Engineer: A tryptophan sits in a loop near the N-terminus of our target, a DUF4259 domain-containing protein, at a site rich in aromatic and acidic residues.

The target sequence is: MGAWGVDTFDNDTACDWAASLEDYEDLSLVTSALQTAIDESEDYLNADVASAALAACEVIARLHGRFGARNSYTESVDEWVRAHPLVPDDSIVALALEAIDAVLGKHSELRQLWEEGDGNAAAWKQSVESLRRRVSG

The starting minibinder, 82 residues long, is: QKKKKSSYFRSPLGRLFLRKAKKLMKLMEEWKKEGLADEEMLRVYERFLRLFYSGGDFEEIFEASMKLKKLMRKARKARRKQ

The two are predicted to dock like this:
Amino acid sequence: MGAWGVDTFDNDTACDWAASLEDYEDLSLVTSALQTAIDESEDYLNADVASAALAACEVIARLHGRFGARNSYTESVDEWVRAHPLVPDDSIVALALEAIDAVLGKHSELRQLWEEGDGNAAAWKQSVESLRRRVSG
Amino acid sequence: QKKKKSSYFRSPLGRLFLRKAKKLMKLMEEWKKEGLADEEMLRVYERFLRLFYSGGDFEEIFEASMKLKKLMRKARKARRKQ
Repeated sequence: MGAWGVDTFDNDTACDWAASLEDYEDLSLVTSALQTAIDESEDYLNADVASAALAACEVIARLHGRFGARNSYTESVDEWVRAHPLVPDDSIVALALEAIDAVLGKHSELRQLWEEGDGNAAAWKQSVESLRRRVSG
Repeated sequence: QKKKKSSYFRSPLGRLFLRKAKKLMKLMEEWKKEGLADEEMLRVYERFLRLFYSGGDFEEIFEASMKLKKLMRKARKARRKQ
């Protein structure tokens, strides 16, 4: 089963967000997704917002050349990154790391859904931690 | 037998997909009313609906939804240029 695996683009929301990048040539969609997750994390971070924030972090990591999974679900983002060789600055990297904290935090619907699920929460968390390393390194 | 694929929709993550699938159906019905859906788009939408309501393989349902969304995006871009 490929849908709703533990990797960032193994879901509908992340893939929809990645397809929206086609309308952009800069990092504004990335920054917006990260900031929205941080803002919502103060009260209730919606799972769709969290999923988009992780996808935005993947763009940053892949712009640095640090790819996670590469498959048919990541084609859109990988093509975008190749076509737009932007260099994320330190402030955007910091924003991404803060968004990852929000996604793993206590108000995160996405984290709660994985913890309520069928036992894949540890693997999902490891996937997110791998993404954190790829963003920061 | 793969008849239990619809059980995915009872999971918390499956419920999130159902919420998004319902939004897609609502949007697609609006496009049909406005004459914005071409023949290929209607065929993909019909396949999606059959799989969704018959309890088909989740992976097929997911892939049909993504194909439909891709077609809708291409159509919107084409209209924007005209």

Analyst: Every structure and binding outcome here is computed, not measured.

Engineer: With tyrosine in place of the binder's Leu13, is the design a weaker or stronger partner for the target?

Analyst: Stronger, the prediction says, making it the best design so far. The start has no reliable pose, whereas Tyr13, in helix 1, nestles against target Val6, Asp10, Asn11, Leu110, Trp114 and Trp124 and hydrogen-bonds to Trp124. A ring tipped with a hydroxyl seems to suit this partly polar pocket.

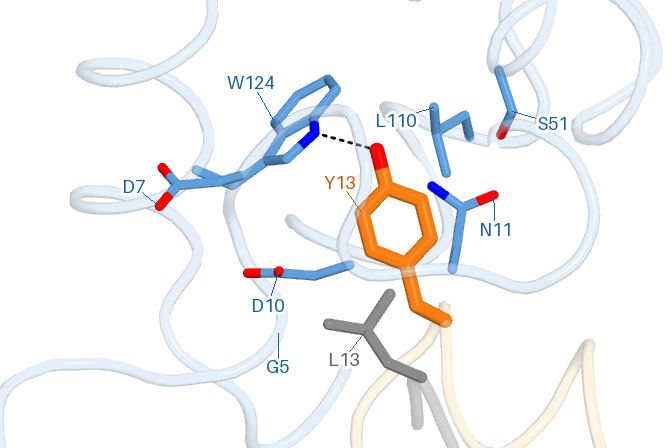
Tyrosine (orange) in place of Leu13 (gray, old binder laid onto the new pose), with target residues including Asn11, Leu110 and Trp124 in blue. In every panel, a dashed line is a polar contact in that particular model; the text follows the consensus of the predictions, so the two can differ.

Engineer: True or false: with glycine in place of Tyr8, phenylalanine in place of Arg15 and arginine in place of Ser65, it no longer binds as well.

Analyst: True, predicted binding is far weaker, with no dependable pose. Previously, the binder's loop residue Tyr8 met target Gly5 and the Asp10 backbone, while Arg15 and Ser65 grazed target Leu113 and Asp12. No single mutation can be blamed.

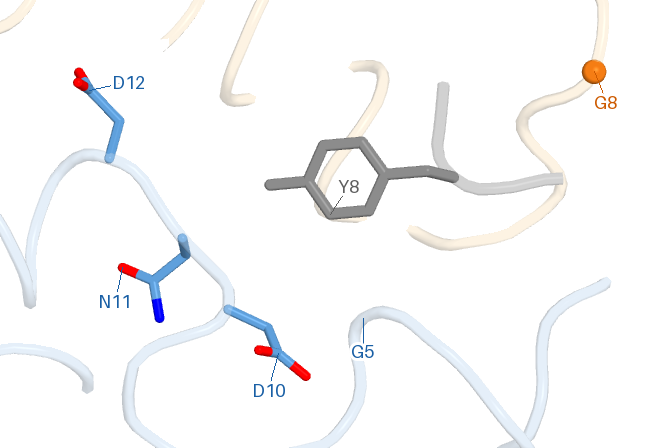
Glycine in place of Tyr8, overlaid on the earlier pose, near target Gly5 and Asp10.

Engineer: I need at least a match for the best design so far. Does leucine in place of Lys69 clear that bar?

Analyst: Yes, it roughly matches in prediction, but isn't kept. This helix 3 position loses salt bridges to target Asp12 and Asp16 yet still rests against Asp16, so its charge seems dispensable.

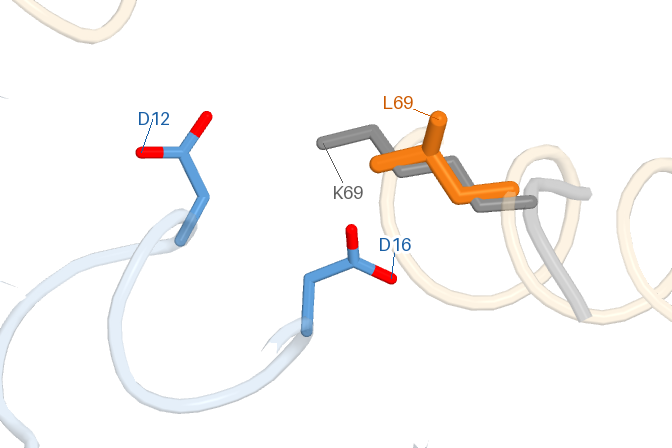
Leucine in place of Lys69, beside target Asp12 and Asp16.

Engineer: Does glycine in place of Tyr13 make a weaker or stronger partner?

Analyst: Weaker, as modelled, and the pose becomes uncertain. Glycine has no side chain to fill the pocket or hydrogen-bond to target Trp124, and may also loosen the helix.

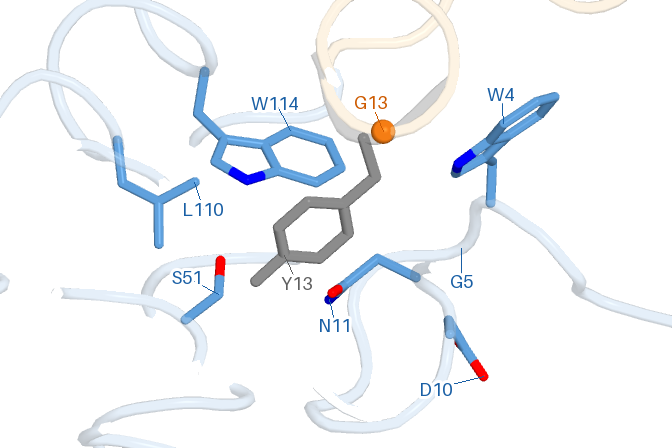
Glycine in place of Tyr13, near target Asn11, Leu110 and Trp114.

Engineer: True or false: binding drops with tryptophan in place of Ser11, isoleucine in place of Tyr13 and valine in place of Glu59.

Analyst: True, it is predicted to drop steeply, leaving no convincing pose. Binder Ser11 and Glu59 only brushed target Trp114 and Tyr73. Losing the tyrosine's contacts is a likely cause, though the other mutations may contribute.

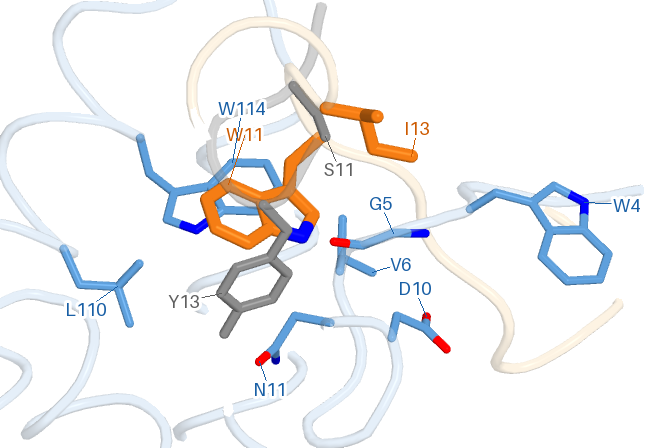
Isoleucine in place of Tyr13 and tryptophan in place of Ser11, overlaid on the earlier pose, near target Leu110 and Trp114.

Engineer: Is alanine in place of Glu59 at least as good as the best design so far?

Analyst: Yes, it is computed to be about level, and isn't adopted. A faint contact from helix 3 to target Tyr73 disappears, while binder Lys20 gains salt bridges to target Asp12 and Asp16, without evident net benefit.

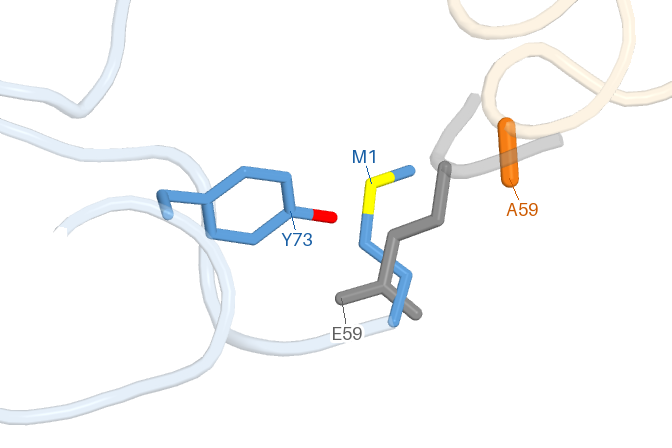
Alanine in place of Glu59, with target Met1 and Tyr73.

Engineer: Weaker or stronger with threonine in place of Ser11 and lysine in place of Glu59?

Analyst: Apparently neither, by prediction, so this design is set aside. Thr11 leans on target Trp114, Lys59 on target Tyr73, and binder Glu63 hydrogen-bonds to that tyrosine. These added contacts don't explain the tie.

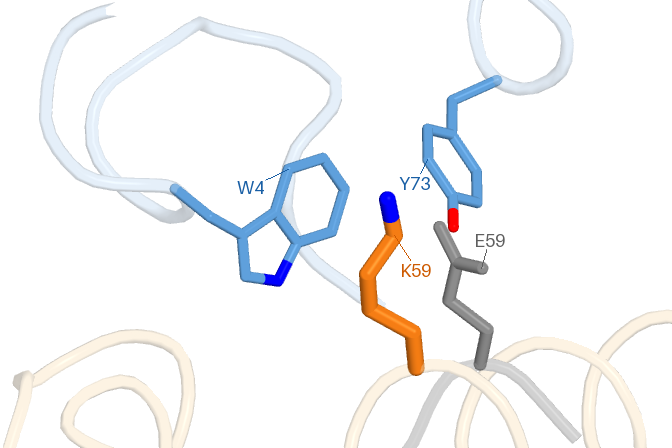
Lysine in place of Glu59, with target Trp4 and Tyr73.

Engineer: True or false: with alanine in place of Gly56, lysine in place of Glu59 and aspartate in place of Glu63, the design binds less well.

Analyst: False; it is expected to bind better, and all three carry forward. Lys59 lies against target Trp4, where glutamate only skimmed target Tyr73. Position 63 now lightly touches Tyr73, while loop position 56 still makes no lasting contact. Lysine can pair favorably with an aromatic ring, but it was also in the previous tie, so the credit goes to the combination.

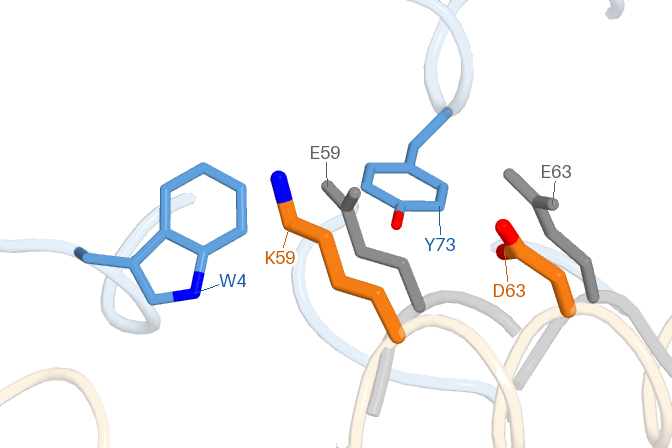
Lysine in place of Glu59 and aspartate in place of Glu63, with target Trp4 and Tyr73.

Engineer: Does histidine in place of Phe62 clear that new bar?

Analyst: No, predicted binding falls short, and the pose is unsettled. From helix 3, Phe62 presses against target Asn11, Asp12, Cys15 and Tyr73. The smaller, more polar histidine probably covers that surface less well.

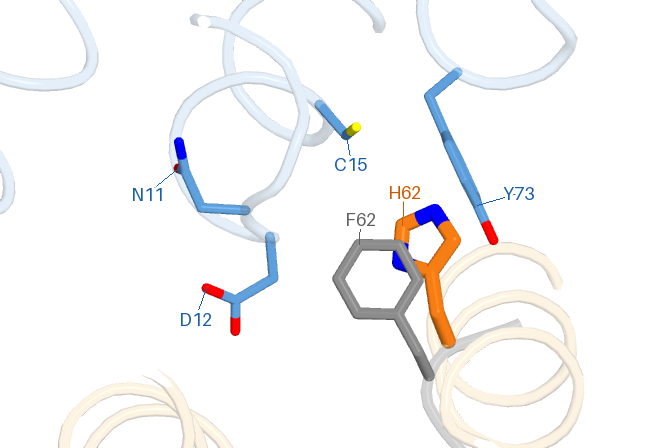
Histidine in place of Phe62, overlaid on the earlier pose, with target Asn11, Asp12, Cys15 and Tyr73.

Engineer: Is the design with alanine in place of Phe17 a weaker or stronger partner?

Analyst: Far weaker in prediction, with no trustworthy pose. Phe17, in helix 1, contacts only target Asp12, which hardly explains so large a loss. Its ring might also brace the binder's own helices.

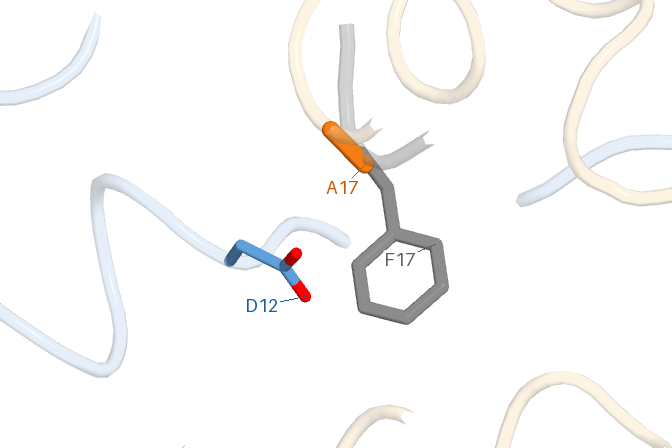
Alanine in place of Phe17, beside target Asp12.

Engineer: True or false: binding suffers with arginine in place of Glu30 and leucine in place of Met66.

Analyst: False; modelled binding improves, and both stay. Position 30, in helix 1, has no stable target contact either way. In helix 3, Leu66 touches target Cys15 and Tyr73, where methionine touched Cys15 and Asp16. Binder Lys59 and Asp63 gain hydrogen bonds to Tyr73, though Tyr13 lets go of target Val6 and Phe62 of target Cys15. A snugger fit around Tyr73 may be the reason, but neither mutation is isolated.

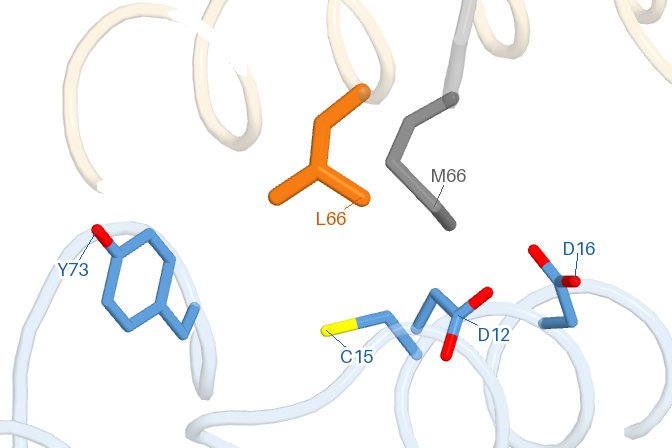
Leucine in place of Met66, with target Cys15, Asp16 and Tyr73.

Engineer: With tryptophan in place of Tyr13 and glutamate in place of Asp63, do we at least match the best design so far?

Analyst: No, the prediction falls far short, without a credible pose. Tryptophan may be too bulky for the tyrosine's pocket, and the longer glutamate may upset the hydrogen bond to target Tyr73. Their effects can't be separated.

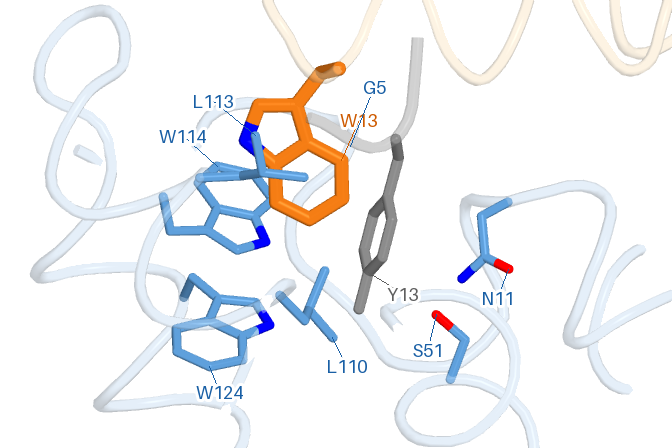
Tryptophan in place of Tyr13, overlaid on the earlier pose, near target Leu110, Trp114 and Trp124.

Engineer: Weaker or stronger with arginine in place of Lys59?

Analyst: Neither, as computed, so lysine stays. Arginine preserves the contact with target Trp4 and the hydrogen bond to target Tyr73, adding some packing there. Either long, positive side chain seems to serve.

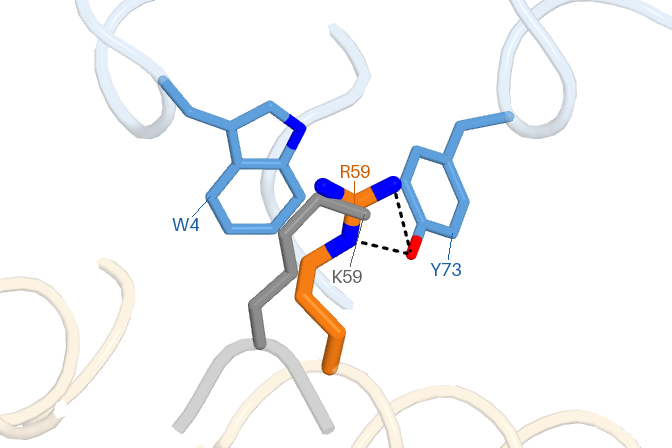
Arginine in place of Lys59, with target Trp4 and Tyr73.

Engineer: True or false: with glutamate in place of the binder's Arg73, it no longer binds as well.

Analyst: True, it is predicted to bind less well. This helix 3 arginine rests on target Ala19, hydrogen-bonds to its backbone and forms a salt bridge with target Asp23. Glutamate keeps none of that, and the acidic surface probably repels it.

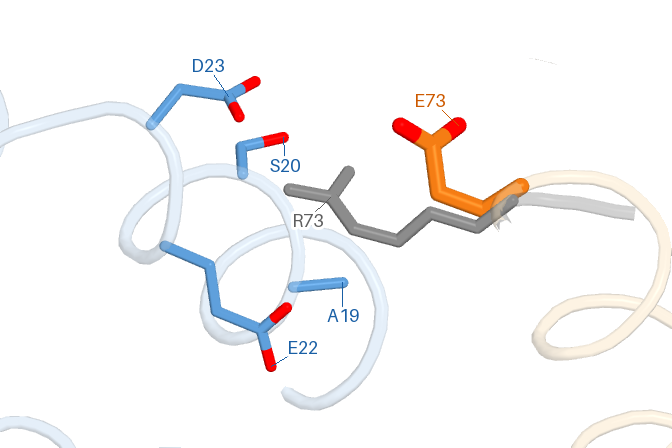
Glutamate in place of Arg73, near target Ala19, Glu22 and Asp23.

Engineer: Does a design with leucine in place of Tyr13, glutamate in place of Lys59 and serine in place of Ala64 clear the bar?

Analyst: No, its computed binding misses by a wide margin. Of the tyrosine's target contacts, Leu13 retains only Trp114. Glu59 still hydrogen-bonds to target Tyr73 but leaves Trp4, and binder Leu16 loses target Ala47. Position 64 remains off the interface. The emptier pocket plausibly matters, though its share is unknown.

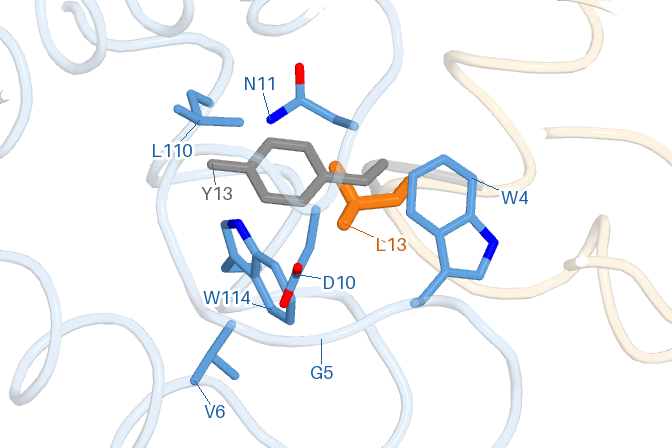
Leucine in place of Tyr13, near target Asn11, Leu110 and Trp114.

Engineer: Does alanine in place of Tyr8 give a weaker or stronger partner?

Analyst: Stronger, it appears from the prediction, and it is kept. Tyr8 lay against target Trp4 and Gly5 and hydrogen-bonded to the Asp10 backbone, while alanine makes no persistent contact. The contacts don't explain the gain.

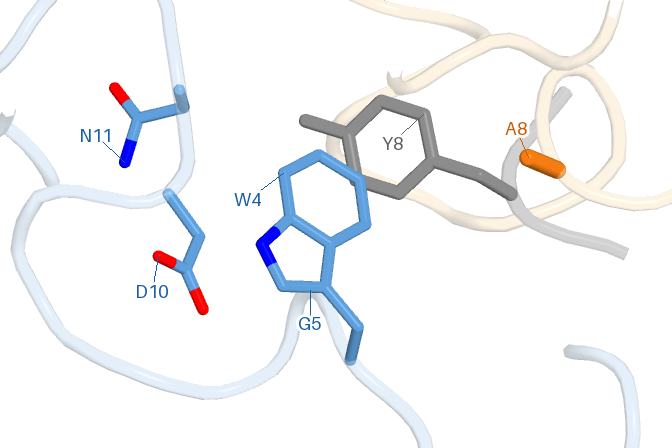
Alanine in place of Tyr8, near target Trp4, Gly5 and Asp10.

Engineer: Which design is best overall?

Analyst: That one, carrying Ala8, Tyr13, Arg30, Ala56, Lys59, Asp63 and Leu66. It is predicted to bind far better than the start, with a confidently modelled interface.

Its sequence is: QKKKKSSAFRSPYGRLFLRKAKKLMKLMERWKKEGLADEEMLRVYERFLRLFYSGADFKEIFDASLKLKKLMRKARKARRKQ

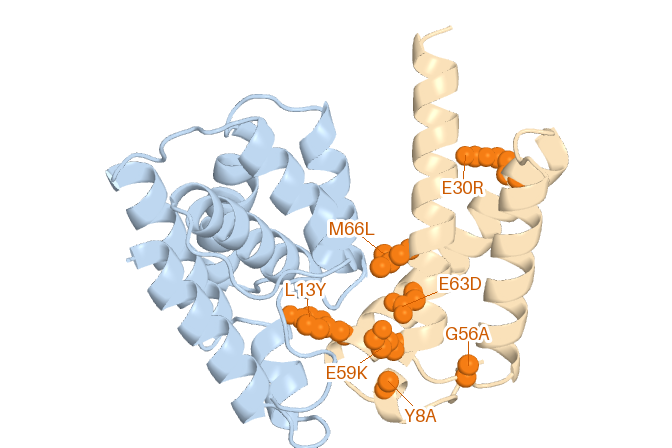
The final complex, with the target pale blue, the binder pale orange and side chains that differ from the start as orange spheres.

Engineer: So what does this target want from a binder?

Analyst: On helix 1, the predictions favor tyrosine at 13, fitting against target Asn11, Leu110 and Trp114 and hydrogen-bonding to Trp124, together with phenylalanine at 17. On helix 3, they favor phenylalanine at 62 and lysine or arginine at 59, beside target Trp4 and Tyr73. Binder Asp63 and Leu66 also suit that tyrosine, though each arrived with other mutations.

Positive side chains complement the acidic surface: binder Arg19, Lys20, Lys69 and Lys77 all form salt bridges in the final model, although leucine did about as well at 69. The predictions argue against replacing Tyr13, shrinking Phe17 to alanine, or putting histidine at binder position 62 or glutamate at 73.